The target is a bacterial GFA family protein: MRRDRLAYRERTCDRARMTHSRCLCGAVTWKTDGPFQFMSHCHCSRCRKAHGTPFATYVAAPAGGFRSSGRERVGRWESSPGFFRYFCTRCGSVVPGDPWQGLVFLPAGCMEEDPGERPGAHIFVASRAPWFEIRDALPRFEAYPPGVDVPAQPDRPPPDPAGPAPRGSCLCGSVAYVVEGQPIRARNCHCSRCRKARGAAHASNLVTAVDGVRFTRGAERVASYKVPEAQFFTQTFCRACGAPVPRIDRERNFAIVPMGTLDDDPGLRPQAHIFVGSKAPWYEIADELPQYEEYAPAA

The starting design was a 70-residue minibinder: MSEEIKELLDEILRKVAEDEMSDEEIERFLKELGKAYKKYPDDPEAWPYNEQIIKAMVYLAIKIVRRLER

Folding the sequences together gives this model.
């Protein structure tokens, strides 16, 4: 039918939407033309540590429409043979690598606009964080989806031996810590700064007393970036791999742990979603936790 | 060996642009990508392509899953 063919062509023209993205500090920016082809949540330990989150979410787009500035600020870490993780050396945000021919894969948390694509699956659910539950109806795969006939890379063991306190470490293992203090609270934050800082749907942060986190390795390798226009937003990360690491806030008298970097179960689960007014349009909150447009009520 | 991987990826990217791959074509590409990955597991010249091979395979596998769920 002639009208149907014309309407089809008009709809394919709409697939060419453009998105703008940046790291937390703005030193690395990228623009990407659609169509956005697929989107998935990955629960593997490397994704959790690189982003400091329960999972990472990536979306693919044609490489020919990808344009980026600030590439001199892009560091990289080879997390397994032939696999690189890219981050802004100024603020630690996960950023795209240089595109290889044909496709670019984008950390979806940094996008300013809705890409129009939605997550289609959870992969590497066997490596899911013990403090996070998947509650949506998306397909779930223990490792790769069916038909991907390659071996999965094993999780890196924690750099320190087990002890009485939960351990954590960055992606490369050069920064490590223990959570010795009793966890006070844990929350999922959907604010735009958290999404950009982690390159993800939301942050998941555990709060302890200010002396409740002890670095066991590599405290001198921690870098920080304070958002100049924010009163209290600082991202702390490993200089070598970009992974978020605990921040000690002596002014406000607490420590914040990016839960995706935990090696052991901390014993406390996220208790609420905050700043859901800034939630990514492509992410669905499917659990029954309380949701707050901004901050949760005190205590 | 790197030419084999490049030819395979170029064919897949062309088919993706056409947006008309059959389930049989997707399954064929998954099989060929897996063979390419296994053929050169310890070859440093192939390592720059490992990430792209696996991402392409994951993309194609999810595409089949989404077709079946609709």
């Amino acid at each position: 039918m002639r009208r149907d063919r014309l309407a089809y062509r008009e709809r394919t023209c709409d697939r060419a939407r453009m998105t703008h993205s940046r790291c937390l500090c703005g030193a690395v920016t990228w623009k990407t033309d659609g169509p956005f082809q697929f989107m998935s949540h990955c629960h593997c330990s490397r994704c959790r540590k690189a982003h400091g989150t329960p999972f990472a979410t990536y979306v693919a787009a044609p490489a020919g429409g990808f344009r980026s500035s600030g590439r001199e600020r892009v560091g990289r870490w080879e997390s397994s043979p032939g696999f690189f993780r890219y981050f802004c050396t100024r603020c630690g945000s996960v950023v795209p690598g240089d595109p290889w021919q044909g496709l670019v894969f984008l950390p979806a948390g940094c996008m300013e606009e809705d890409p129009g694509e939605r997550p289609g699956a959870h992969i590497f659910v066997a490596s899911r964080a013990p403090w996070f539950e998947i509650r949506d109806a998306l397909p779930r795969f223990e490792a790769y989806p069916p038909g991907v006939d390659v071996p999965a890379q094993p999780d890196r063991p924690p750099p320190d031996p087990a002890g009485p306190a939960p351990r954590g470490s960055c992606l490369c293992g050069s920064v490590a810590y223990v959570v010795e203090g009793q966890p006070i609270r844990a929350r999922n934050c959907h604010c735009s700064r958290c999404r950009k800082a982690r390159g993800a749907a939301h942050a998941s942060n555990l709060v302890t007393a200010v002396d409740g986190v002890r670095f066991t390795r590599g405290a001198e390798r921690v870098a920080s970036y304070k958002v100049p226009e924010a009163q209290f937003f600082t991202q702390t990360f490993c200089r070598a791999c970009g992974a978020p690491v605990p921040r000690i806030d002596r002014e406000r008298n607490f420590a914040i742990v990016p839960m995706g970097t935990l090696d052991d179960d901390p014993g406390l689960r996220p208790q609420a979603h905050i700043f859901v007014g800034s939630k990514a349009p492509w992410y669905e909150i499917a659990d029954e936790l309380p949701q707050y447009e901004e901050y949760a009520p005190a205590a | 060996m790197s030419e084999e991987i490049k030819e395979l990826l170029d064919e897949i990217l062309r088919k993706v642009a056409e947006d008309e791959m059959s389930d049989e074509e997707i399954e064929r590409f998954l099989k060929e990508l897996g063979k390419a990955y296994k053929k050169y597991p310890d070859d440093p010249e192939a390592w720059p392509y490992n990430e792209q091979i696996i991402k392409a395979m994951v993309y194609l596998a999810i595409k089949i899953v989404r077709r079946l769920e609709r």

The target site combined hydrophobic strand residues, including Phe38, Phe83, Leu103 and Phe105, with loops bearing Trp100, Glu117 and the stretch from Tyr144 to Pro151. The binder met it mainly through helix 3. Every structure and binding effect here was computed, not measured. Edited residues always belong to the binder, and their contact partners to the target.

We began with Val16→Leu and Arg66→Trp. Val16 rested against Gln37, while Arg66 touched Gly120 and formed a salt bridge with Glu117. The variant ranked worse than the start and had no reliable pose. Tryptophan cannot supply that charge pairing, which may have contributed.

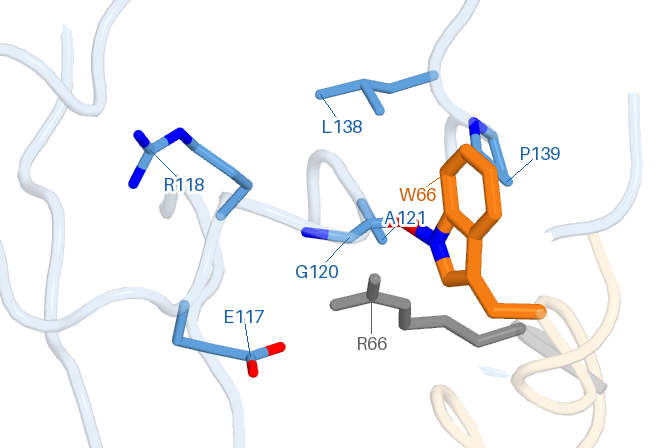
Arg66→Trp near target Glu117 and Gly120, with the old side chain gray, the new one orange and target residues blue. These views use one predicted model apiece and draw its polar contacts as dashes; the text counts only contacts that most of the models share.

Next came Lys55→Leu and Ile62→Leu. Lys55 lay against Phe105, and Ile62 against Ala121 and Pro145. Predicted affinity increased, and this became the working design. Leu55 reached both Phe83 and Phe105, while Leu62 exchanged Ala121 for Phe38. Leucine plausibly suited these aromatic surfaces, though neither edit was tested alone.

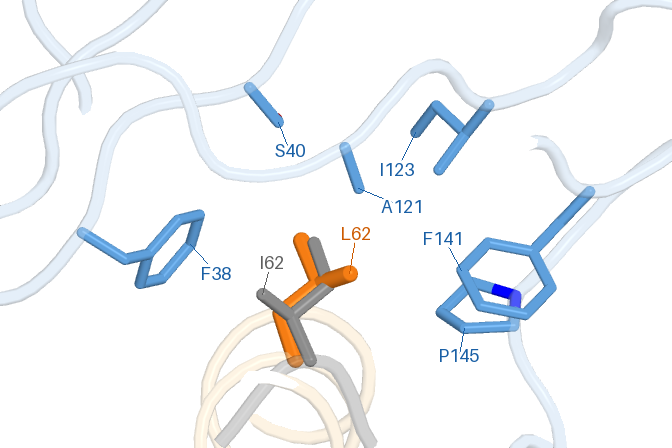
Ile62→Leu among target Phe38, Ala121 and Pro145.

The third step combined Ala17→Arg, Ala56→Gly and Leu62→Ala. Ala17 had no stable partner, Ala56 grazed Leu103, and Leu62 contacted Phe38 and Pro145. The variant scored far below the working design, and its placement was uncertain. Shrinking residue 62 probably left a gap, and glycine may have loosened the helix.

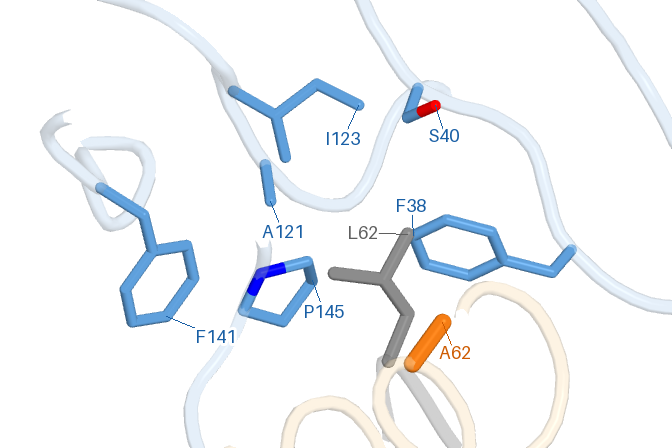
Leu62→Ala beside target Phe38 and Pro145.

Asp10→His, Asp19→Asn, Leu30→Phe and Leu62→Ile followed. The aspartates brushed Gln101 and Gln37 respectively, Leu30 sat on Gly147, and Leu62 still met Phe38 and Pro145. This set ranked far worse, with no dependable pose. Isoleucine had served at position 62 in the starting design, so that reversal alone seems an unlikely explanation.

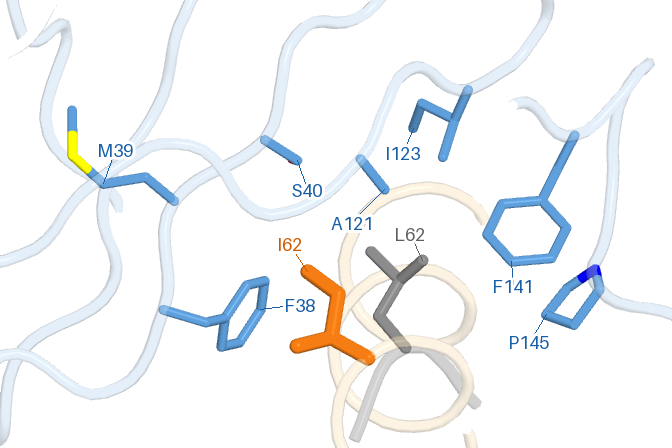
Leu62→Ile near target Phe38, Ala121 and Pro145.

We then tried Glu18→Arg, Tyr49→Arg, Ala61→Val and Glu69→Ser. Glu18 made no lasting contact, whereas Tyr49 touched Trp100, Ala61 touched Pro145, and Glu69 touched Pro139. The variant underperformed badly in silico and could not be placed with confidence. Losing the tyrosine ring or crowding Pro145 could have been responsible.

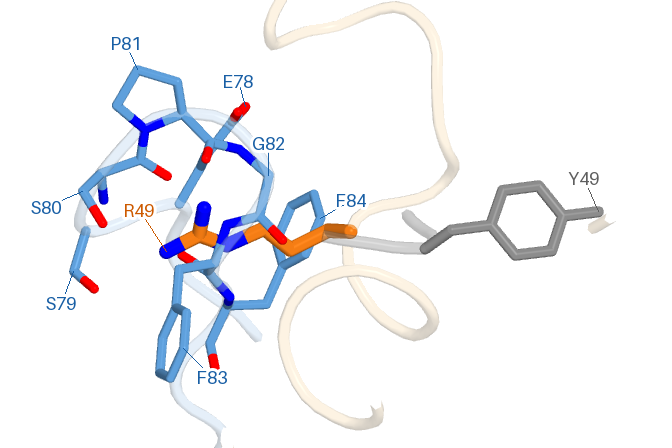
Tyr49→Arg near target Pro81 and Phe83, with the variant overlaid on the earlier design's pose.

The sixth step made Pro48→Val, Arg66→Lys and Glu69→Arg. Pro48 had no regular partner, Arg66 bonded to Glu117 and the Gln37 backbone, and Glu69 lay on Pro139. The result scored above the working design and replaced it. All three positions kept their contact patterns, so these explain little. Removing a negative charge in the region of Glu117 may have helped.

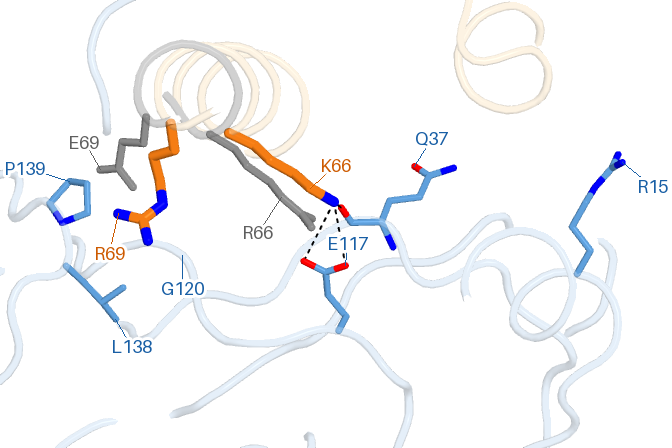
Arg66→Lys and Glu69→Arg with target Gln37, Glu117 and Pro139.

Leu30→His, Glu51→Met and Leu55→Phe came next. Leu30 contacted Gly147, Glu51 touched Phe83 and hydrogen-bonded to the Gly82 and Phe84 backbones, and Leu55 met Phe83 and Phe105. Predicted affinity decreased sharply, and no trustworthy pose emerged. Methionine gave up a polar side chain, and phenylalanine may have been too bulky for the leucine's space.

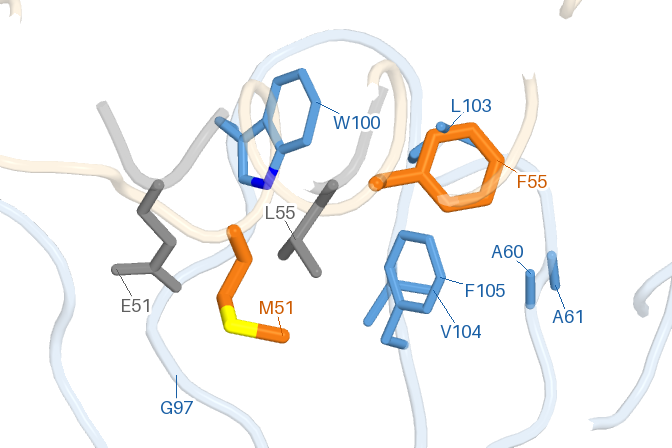
Glu51→Met and Leu55→Phe near target Trp100, Leu103 and Phe105, with the variant overlaid on the earlier design's pose.

The next step brought Trp47→Ala, Glu51→Asn and Lys63→Thr. Trp47 leaned on Pro81, Glu51 had the contacts just described, and Lys63 had none that persisted. The variant ranked better and was carried forward. Ala47 still touched Pro81, Asn51 hydrogen-bonded to that proline's backbone, and Thr63 skimmed Phe38. Binder Gln52 gained a hydrogen bond to Trp100, although binder Lys38 lost its salt bridge with Asp149. Smaller side chains perhaps let the start of helix 3 settle more comfortably.

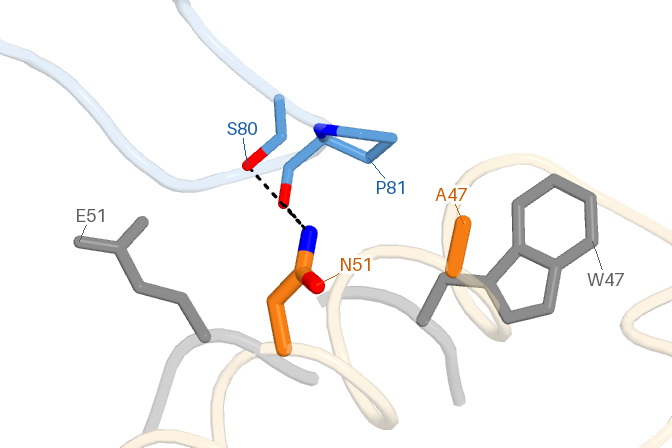
Glu51→Asn and Trp47→Ala beside target Ser80 and Pro81, with the old binder overlaid on the new pose.

Then came Glu18→Gln, Tyr37→Gln, Gln52→Phe and Val65→Ser. Glu18 lacked a steady partner, Tyr37 covered Val150 and Pro151, Gln52 bonded to Trp100, and Val65 touched Phe141. This combination scored far below the working design, leaving the pose unresolved. The likely costs were two hydrophobic side chains turned polar and the loss of a hydrogen-bonding group.

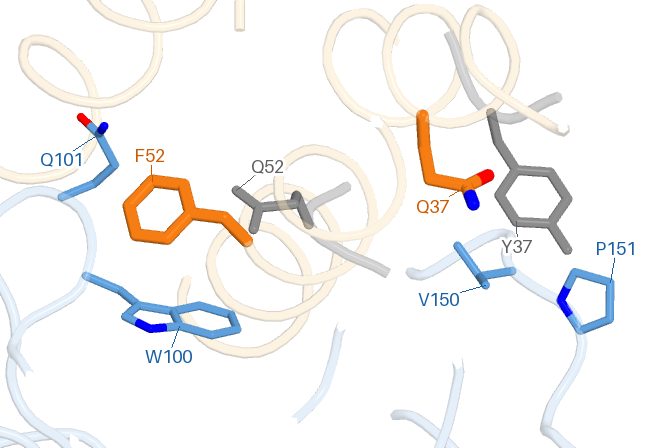
Gln52→Phe and Tyr37→Gln with target Trp100, Val150 and Pro151.

Step ten joined Glu18→Ser, Val48→Leu and Ala61→Tyr. Glu18 remained unengaged, Val48 now met Pro81 and Gly82, and Ala61 sat against Pro145. The variant ranked far worse and had no convincing placement. Like the earlier valine, tyrosine may have overfilled position 61, although both arrived with other edits.

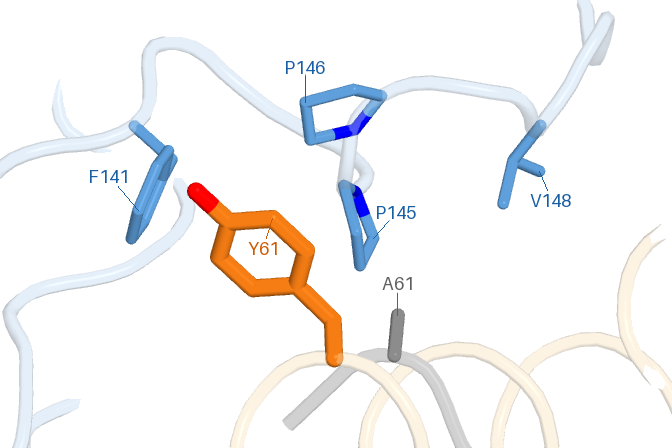
Ala61→Tyr near target Phe141, Pro145 and Val148.

We next made Gln52→Glu and Tyr59→Val. Gln52 bonded to Trp100, while Tyr59 hydrogen-bonded to Gln37 and contacted Phe38, Ala60, Leu103 and Phe105. Predicted affinity was essentially unchanged, and the working design stayed. Glu52 shifted to Phe83, and Val59 retained Phe38, Leu103 and Phe105. Binder Lys66 gained a bond to the Phe36 backbone. Valine apparently supplied the hydrophobic contact that mattered here.

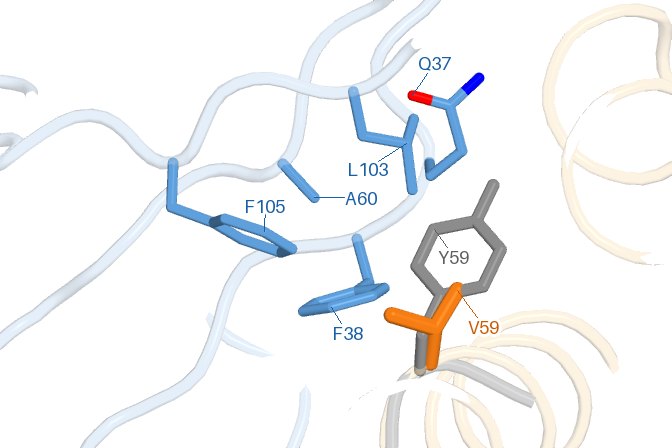
Tyr59→Val among target Gln37, Phe38, Leu103 and Phe105.

The following step repeated Gln52→Glu and Tyr59→Val and added Ile64→Arg, at a position with no consistent target contact. It outperformed the working design in silico, and all three edits were kept. Arg64 hydrogen-bonded to the Pro146 backbone, and Glu52 bonded to Trp100. Because the other two edits had been neutral together, the gain points to arginine, whose long side chain could reach an exposed carbonyl.

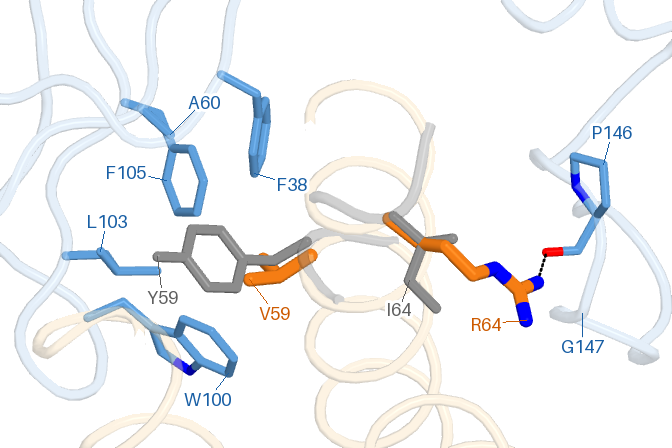
Tyr59→Val and Ile64→Arg with target Phe38, Leu103, Phe105 and Pro146.

Leu30→Tyr and Met57→Asp were tried next. Leu30 rested on Gly147, and Met57 spanned Val148 and Val150. Predicted affinity decreased steeply. Tyr30 gained a hydrogen bond to the Pro146 backbone, but binder Arg64 lost its own, and Asp57 touched only Val148. A short, charged side chain probably matched these valines poorly.

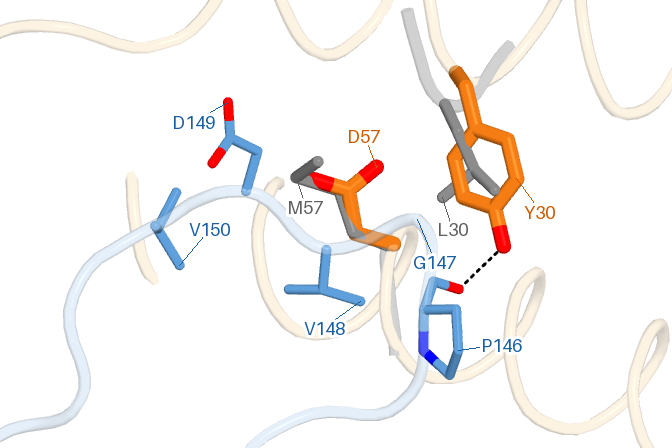
Met57→Asp and Leu30→Tyr beside target Pro146, Gly147, Val148 and Val150.

Another step combined Met1→Gly, Asp10→Ala, Leu13→Met and Ala17→Val. Met1 and Asp10 had no stable contacts, Leu13 met Trp100 and Gln101, and Ala17 grazed Gln37. The variant ranked better and was adopted. Met13 extended to Leu103, Val17 settled against Gly102 and Leu103, and binder Thr63 gained a hydrogen bond to Gln37. Helix 1 plausibly covered this hydrophobic edge more fully.

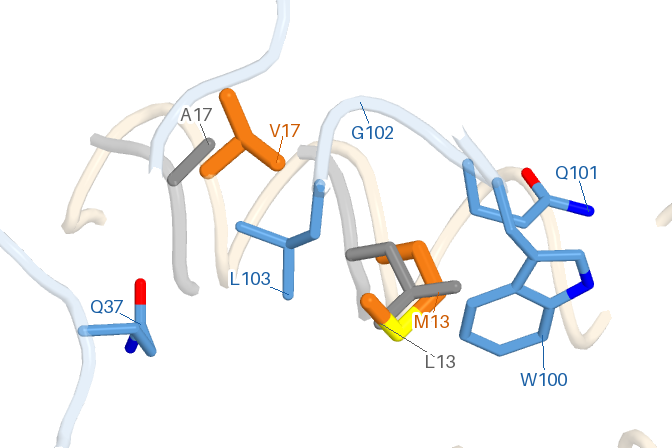
Leu13→Met and Ala17→Val against target Trp100, Gly102 and Leu103.

That design was the best overall, scoring far above the start with a confidently predicted interface: GSEEIKELLAEIMRKVVEDEMSDEEIERFLKELGKAYKKYPDDPEAAVYNNEIILAMVVLALTRVKRLRR

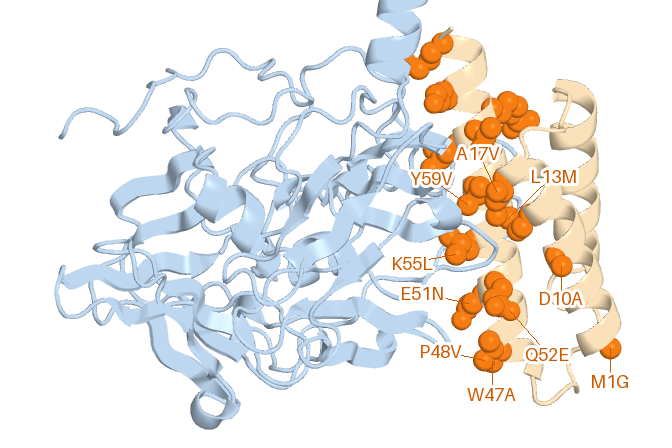
The final complex, with the target pale blue, the binder pale orange and side chains that differ from the start as orange spheres.

For this target, the predictions favor a hydrophobic helix 3 face of moderate bulk. Binder Leu55, Val59 and Leu62 covered the aromatic patch of Phe38, Phe83 and Phe105. Binder Ile54, Met57, Val58, a small Ala61 and Val65 followed the stretch from Phe141 to Val150, while Met13 and Val17 on helix 1 reached Leu103.

Around that core, they favor polar binder side chains with specific partners: Asn51 for the Pro81 backbone, Glu52 or glutamine for Trp100, Arg64 for the Pro146 backbone, and a positive residue 66 for Glu117. Arg64 had the most direct support.

They disfavor enlarging binder residue 61, placing rings at 30 or 55, shrinking 62 to alanine, and putting a negative charge at 57. Each of those changes came with other edits, so these cautions remain inferences.